User: The target is a bacterial methylated-DNA--[protein]-cysteine S-methyltransferase.

Target sequence: MKKYPPFYQKAWKACMTIPPGQTRSYKWLAARAGNPKAARAAAIAMKNNPFAPLVPCHRVIRSDGSLGGYSGPGGIKRKMRLLRKESQRKKSNQ

Starting nanobody, with both chains numbered sequentially: QVQLQESGGGLVQAGGSLRLSCAASGTSIEYLNIGWYRQAPGKQREWVAGIDVLDNTNYADFVKGRFTISRDNAKNTVFLQMNSLKPEDTAVYYCNRYDIDTYEASDPWGKGTQVTVSS

Predicted complex (target, then binder):
Amino acid sequence: MKKYPPFYQKAWKACMTIPPGQTRSYKWLAARAGNPKAARAAAIAMKNNPFAPLVPCHRVIRSDGSLGGYSGPGGIKRKMRLLRKESQRKKSNQ
Amino acid sequence: QVQLQESGGGLVQAGGSLRLSCAASGTSIEYLNIGWYRQAPGKQREWVAGIDVLDNTNYADFVKGRFTISRDNAKNTVFLQMNSLKPEDTAVYYCNRYDIDTYEASDPWGKGTQVTVSS
Repeated sequence: MKKYPPFYQKAWKACMTIPPGQTRSYKWLAARAGNPKAARAAAIAMKNNPFAPLVPCHRVIRSDGSLGGYSGPGGIKRKMRLLRKESQRKKSNQ
Repeated sequence: QVQLQESGGGLVQAGGSLRLSCAASGTSIEYLNIGWYRQAPGKQREWVAGIDVLDNTNYADFVKGRFTISRDNAKNTVFLQMNSLKPEDTAVYYCNRYDIDTYEASDPWGKGTQVTVSS
């Protein structure tokens, strides 16, 4: 992690705090990483995430309310499947 | 390009019901957080209800169980079932995509659908 820009490190650490079955926006992530105006940089940090699934970038969605893309195989459909699996597990544990 | 179209408004007496529709084109509704907002004359637009991509819902306090939001992926539509309507519910209702963390809507807004509740 230390070989990456400090903002990326902060964004990845903030992303790790998102519970399974929940989502946050890139704006939220940027604010948690110390620069609330840097949502695009937060999105780039998630696209360049070398630590999946430890850093759960699939839990971050666009601020315009759309799911957004996923750089892994299967794209947006895989992102939705990962989120739904986590949501079902959360509901089962209640 | 994502477009949303509101429909289902009308004139109804107090205590009545209406079902509003938010139909999407240009993408699948299953990938969108969809929220309803309303604006009465002379007032600011306010949050009513929303449903996120995981079907989690959030309702404004004034709803108090009277409204139910749902998603129908086959119809590519989000519905707002409005029961026990009051004159205070009279407004233009808009649907829009929303930020999961702030509930801020995306520009631009649609034309909305008028709901008028007579006493």

Model: Every structure and outcome here is a prediction, with no measured affinity behind it.

User: What happens when the binder's Arg97 goes to Val and Asp99 to Asn?

Model: The predicted effect is strongly negative, and no reliable binding pose emerges. In CDR3, Arg97 forms a salt bridge with target Asp64, while Asp99 rests against target Ser63. Short, uncharged valine cannot make that bridge, a plausible cause, though both edits come together.

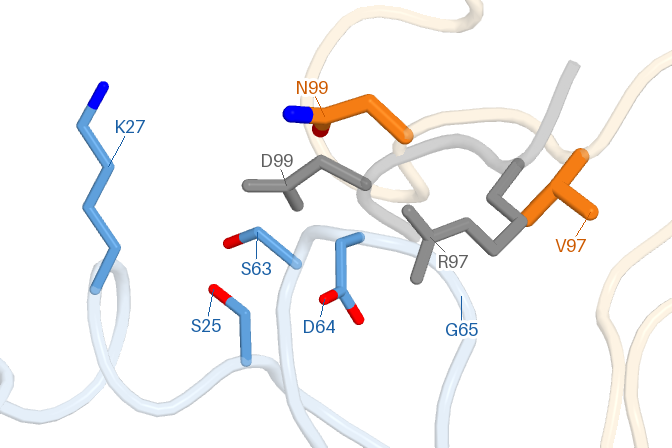
Arg97 to Val and Asp99 to Asn near target Ser63 and Asp64, with old side chains gray, new ones orange and target residues blue. Dashes in these pictures mark polar contacts in a single prediction; the text counts only contacts that most of the models share.

User: What about Asp101 to Glu with Glu104 to Arg?

Model: This ranks far worse, with no dependable pose. In CDR3, Asp101 hydrogen-bonds to target Ser25 and lies against target Arg24 and Trp28. Glutamate keeps its charge but reaches farther. Binder Glu104 only grazes target Lys27, yet arginine there might bring repulsion.

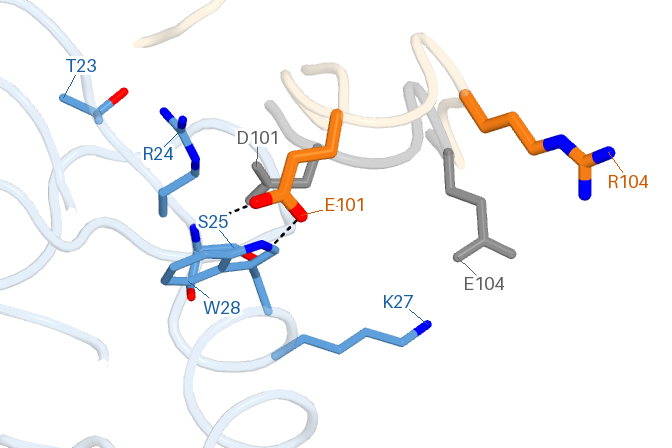
Asp101 to Glu and Glu104 to Arg beside target Arg24, Ser25, Lys27 and Trp28.

User: And Tyr31 to Val with Leu32 to Ser, in CDR1?

Model: The modelled interface deteriorates sharply, leaving the placement uncertain. Tyr31 makes a backbone hydrogen bond with target Leu67 and nestles against target Leu67, Ile76 and Met80; Leu32 leans on target Ser66. Two smaller side chains probably leave this surface poorly covered.

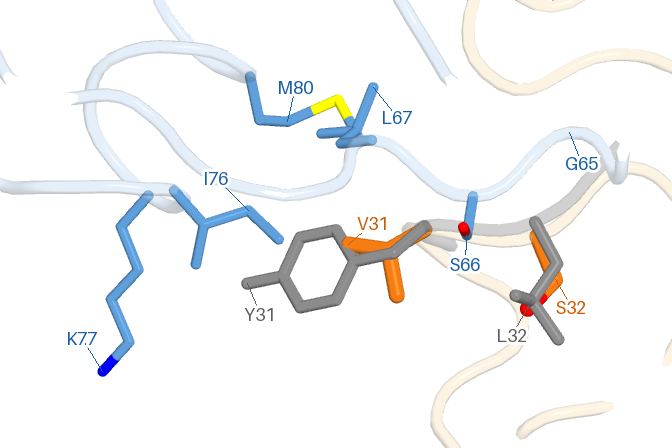
Tyr31 to Val and Leu32 to Ser near target Ser66, Leu67, Ile76 and Met80.

User: How does Leu32 to Tyr fare with Asn33 to Leu?

Model: The pair is expected to hurt badly, and no clear pose forms. Beside Leu32's contact with target Ser66, binder Asn33 hydrogen-bonds to target Gly65, backbone to backbone. Such pairing needs a close approach, which a bulky ring or branched leucine may obstruct.

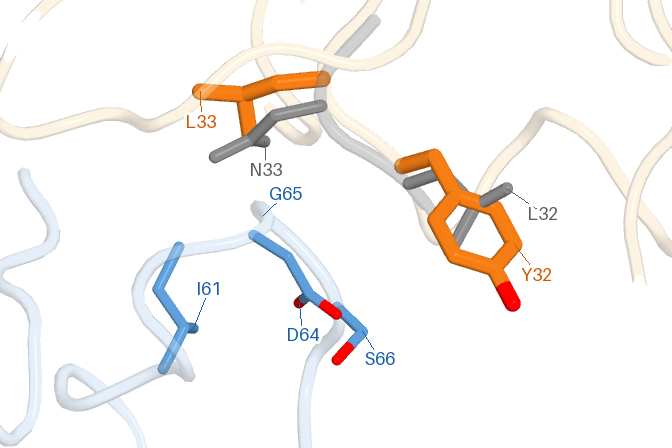
Leu32 to Tyr and Asn33 to Leu beside target Gly65 and Ser66.

User: Suppose Tyr31 goes to Glu and Asp101 to Gly.

Model: That is predicted to destabilize the complex greatly, with no settled pose. Glutamate offers a charge to the greasy patch of target Leu67, Ile76 and Met80, while glycine removes the side chain that meets target Ser25 and Trp28. Either could be costly.

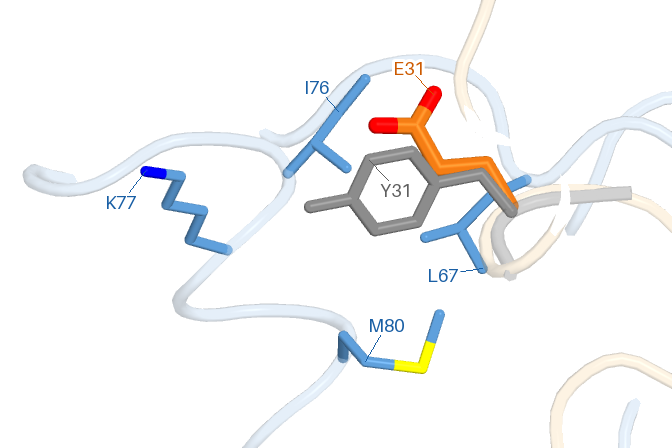
Tyr31 to Glu near target Leu67, Ile76 and Met80.

User: What comes of Glu30 to Ile and Asp101 to Arg?

Model: The design ranks far worse and cannot be placed reliably. Isoleucine forfeits the salt bridge from CDR1's Glu30 to target Arg84, and binder Arg101 would put a positive charge beside target Arg24. Both edits likely spoil the charge match.

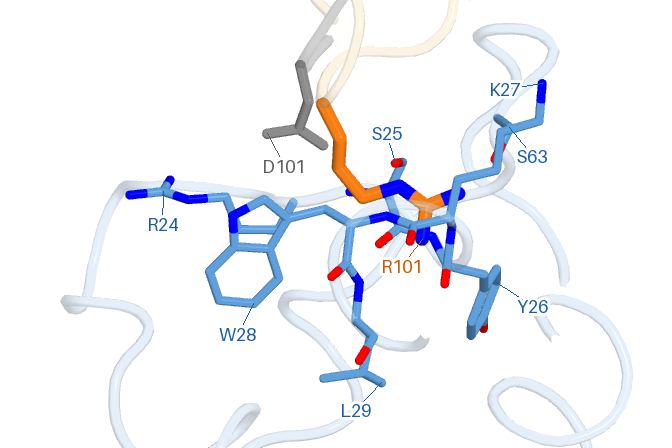
Asp101 to Arg, overlaid on the baseline pose, near target Arg24, Ser25 and Trp28.

User: How about Ile100 to Leu with Asp101 to Phe?

Model: The predicted effect is heavily negative, and the pose is unresolved. Binder Ile100 sits against target Arg24 and Ile61, and leucine changes its branching. Phenylalanine cannot reproduce Asp101's side-chain hydrogen bonding at target Ser25, which seems the larger disruption.

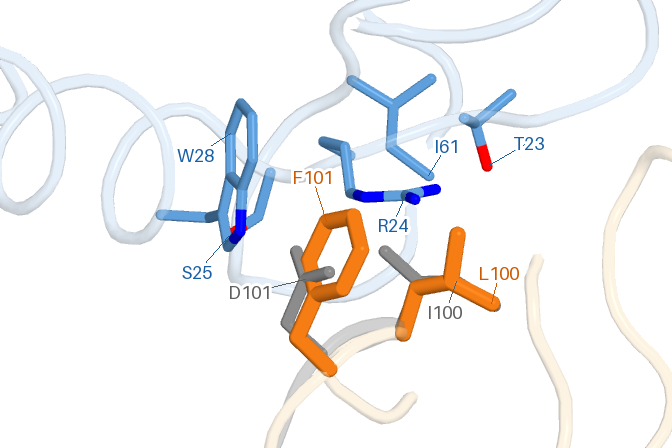
Ile100 to Leu and Asp101 to Phe, overlaid on the baseline pose, near target Arg24, Ser25 and Ile61.

User: And Tyr98 to Ala with Asp99 to Arg?

Model: The modelled interface deteriorates severely, with no trustworthy pose. Binder Tyr98 only skims target Ser63, Asp64 and Gly65, so its contacts explain little, though its ring may support CDR3. Arginine could also be too long for Asp99's spot against target Ser63.

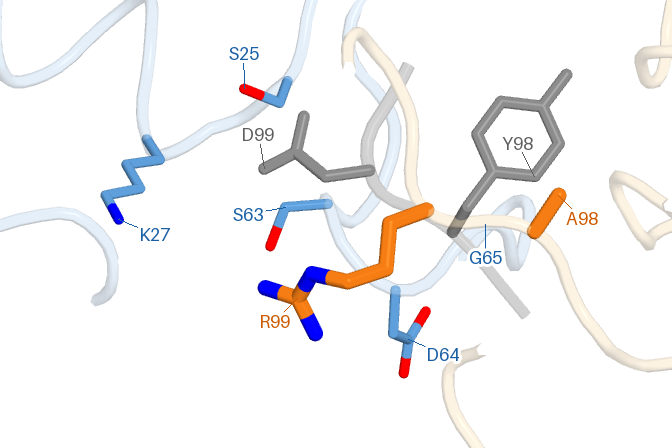
Tyr98 to Ala and Asp99 to Arg near target Ser63, Asp64 and Gly65.

User: What does Asp99 to Asn do alongside Ser106 to Ala?

Model: Together they are expected to hurt greatly, leaving no convincing pose. Alanine lacks the hydroxyl that CDR3's Ser106 offers to the backbone of target Asp64, and asparagine removes a charge beside target Ser63. Their shares cannot be separated.

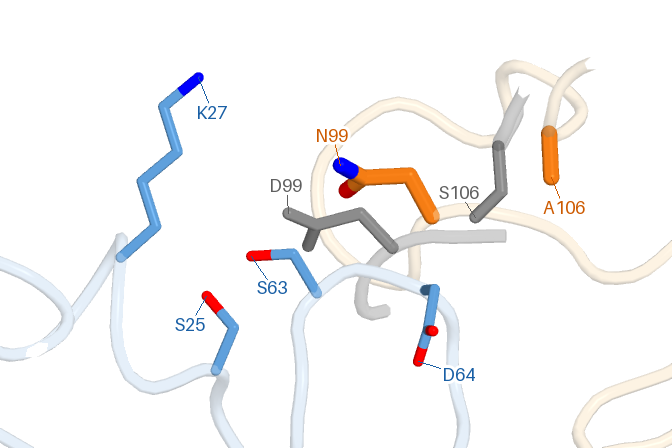
Asp99 to Asn and Ser106 to Ala near target Ser63 and Asp64.

User: Next is Val53 to Asp with Asp101 to Gln.

Model: It ranks far worse, without a credible pose. Val53, in CDR2, lightly brushes target Leu67 and Met80, unpromising neighbors for a carboxylate. Glutamine can still hydrogen-bond, but gives up the negative charge near target Arg24.

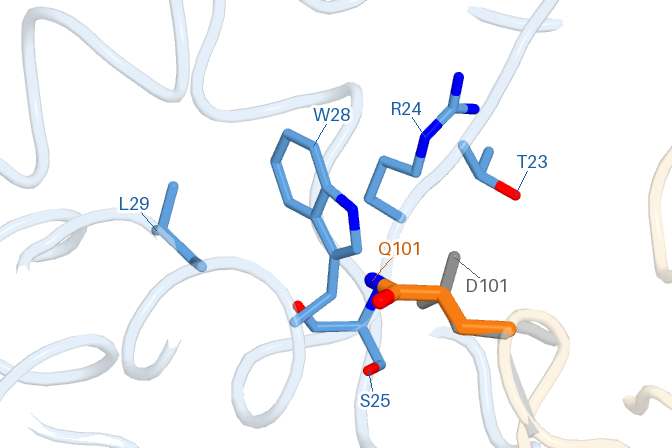
Asp101 to Gln, overlaid on the baseline pose, near target Arg24, Ser25 and Trp28.

User: What if Glu30 and Asn33 both go to Gly?

Model: This is predicted to destabilize the complex severely, and the pose becomes uncertain. The side chain bridging to target Arg84 disappears. Glycine could in principle keep the backbone bond to target Gly65, but may leave CDR1 too flexible. The starting design remains the baseline.

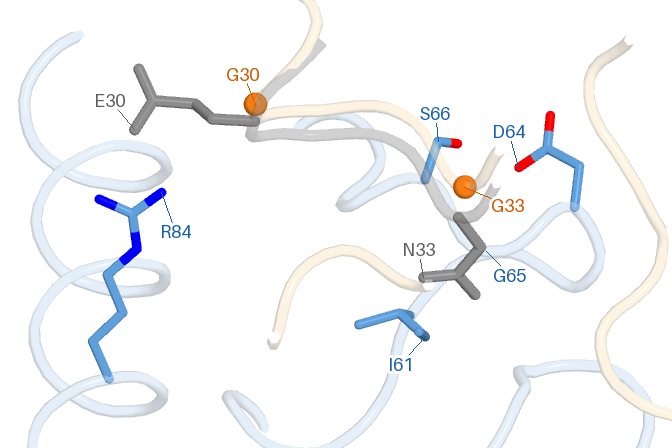
Glu30 to Gly and Asn33 to Gly near target Gly65 and Arg84.

User: And Leu54 to Val with Tyr98 to Phe?

Model: The modelled interface improves, and this becomes the baseline. In CDR2, Leu54 lies against target Leu83 and Ser87; Val54 keeps the first contact and makes a backbone hydrogen bond to Ser87. Binder Asn56 also gains a hydrogen bond to the backbone of target Gly21, so the shorter side chain may let CDR2 settle closer. Phe98 skims the same target loop as tyrosine, and neither edit is tested alone.

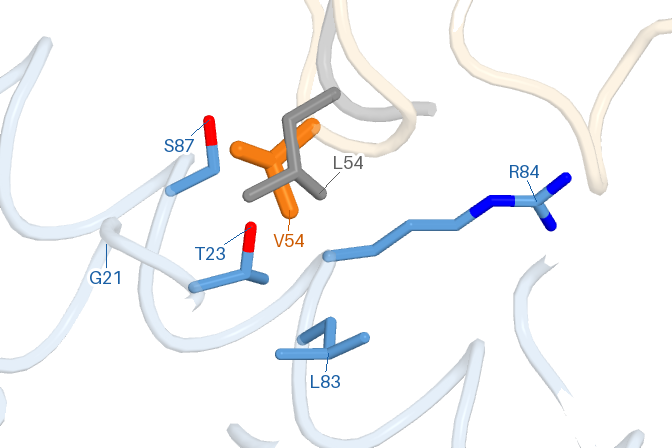
Leu54 to Val beside target Gly21, Leu83 and Ser87.

User: From there, what about Tyr31 to Ile and Val53 to Lys?

Model: The predicted effect is strongly negative, with no reliable pose, so both are dropped. Isoleucine is hydrophobic but probably cannot cover target Leu67, Ile76 and Met80 as the ring does. Lysine brings charge where Val53 brushes target Thr23, Leu67, Met80 and Leu83, a mostly nonpolar group.

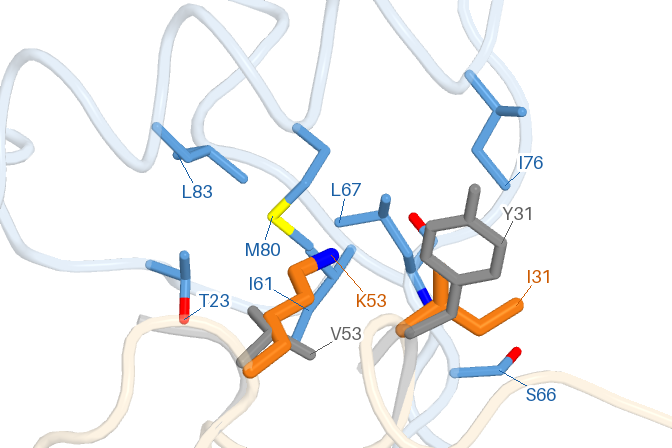
Tyr31 to Ile and Val53 to Lys, overlaid on the baseline pose, near target Leu67, Ile76 and Met80.

User: How does Val53 to Ile do with Asp101 to Glu?

Model: The design ranks better, and both edits carry forward. Where valine only grazes the target, Ile53 packs against its Ile61, Leu67 and Met80, plausibly filling spare hydrophobic space. Glu101 retains the hydrogen bonds to target Ser25 and the contacts with Arg24 and Trp28, and now also presses against Ser25. Binder Ser106 loses its bond to target Asp64, so that bond appears dispensable here. Glutamate's fit also casts suspicion on Glu104 to Arg in their earlier pairing, although the baseline differs.

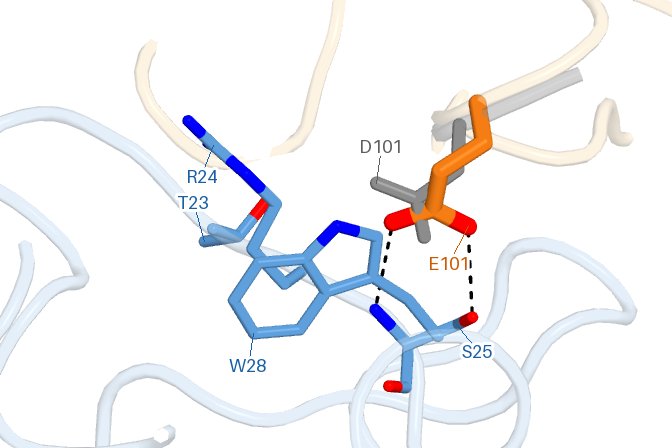
Asp101 to Glu beside target Arg24, Ser25 and Trp28.

User: What about Arg97 to Lys with Asp99 to Asn?

Model: These are expected to help, and both join the baseline. Lys97 preserves the salt bridge and packing with target Asp64. Asp99 is by now scarcely in contact with target Ser63, whereas Asn99 hydrogen-bonds to its backbone, perhaps because an amide can donate a hydrogen bond. The same asparagine appears in two designs that rank far worse, so its partner edits or the baseline seem to matter.

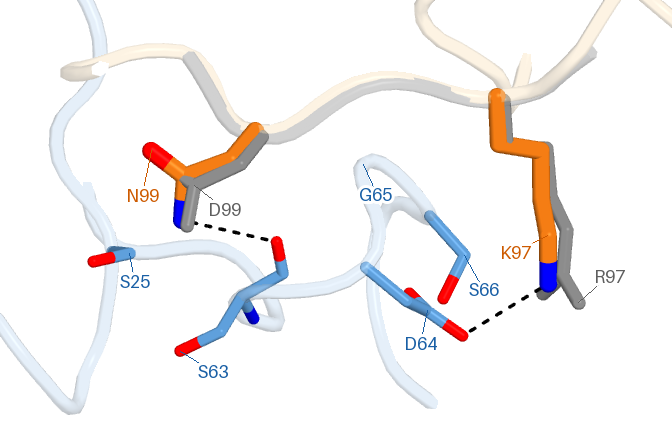
Arg97 to Lys and Asp99 to Asn beside target Ser63 and Asp64.

User: And Lys97 to Arg with Phe98 to Leu?

Model: The modelled interface deteriorates sharply, no firm pose remains, and the baseline stands. Arginine bridges to target Asp64 in earlier designs, which makes leucine the likelier cause. Phe98 only skims target Asp64 and Gly65, so contacts do not explain this; its ring may help shape CDR3.

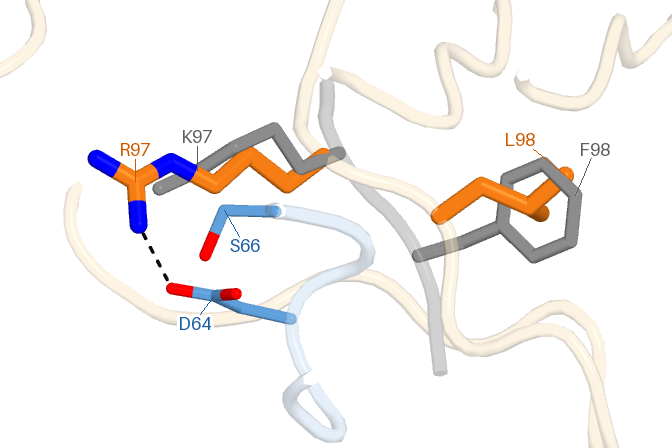
Lys97 to Arg and Phe98 to Leu near target Asp64 and Ser66.

User: Which design is best overall?

Model: It carries Val53 to Ile, Leu54 to Val, Arg97 to Lys, Tyr98 to Phe, Asp99 to Asn and Asp101 to Glu. It ranks far better than the start, with a confidently predicted interface.

Final sequence: QVQLQESGGGLVQAGGSLRLSCAASGTSIEYLNIGWYRQAPGKQREWVAGIDIVDNTNYADFVKGRFTISRDNAKNTVFLQMNSLKPEDTAVYYCNKFNIETYEASDPWGKGTQVTVSS

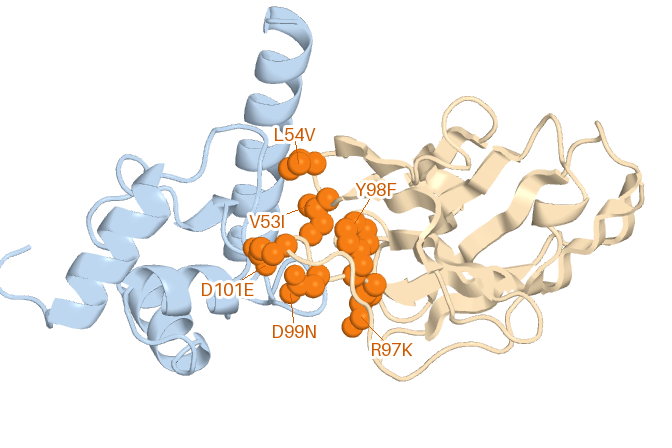
The whole final complex, with the target pale blue, the binder pale orange and side chains that differ from the start as orange spheres.

User: What does this target want from a binder?

Model: The predictions favor hydrophobic cover for target Leu67 and Met80, supplied by the ring of binder Tyr31 and by Ile53, with a compact Val54 against target Leu83. Binder residues 31 and 33 pair with the target's backbone at Leu67 and Gly65, and Leu32 rests on target Ser66.

Around that center, they favor matched charges: binder Glu30 for target Arg84, a positive residue 97 for target Asp64, and an acidic residue 101 at target Ser25, near Arg24. Binder Asn56 and Asn99 bond to the target's backbone at Gly21 and Ser63, while Ile100 lies against target Arg24.

Since edits come in pairs, each preference is an inference. The predictions favor conservative edits, and argue against charge at binder positions 31 or 53, losing the ring at 31 or 98, and giving up the charges at 30, 97 or 101.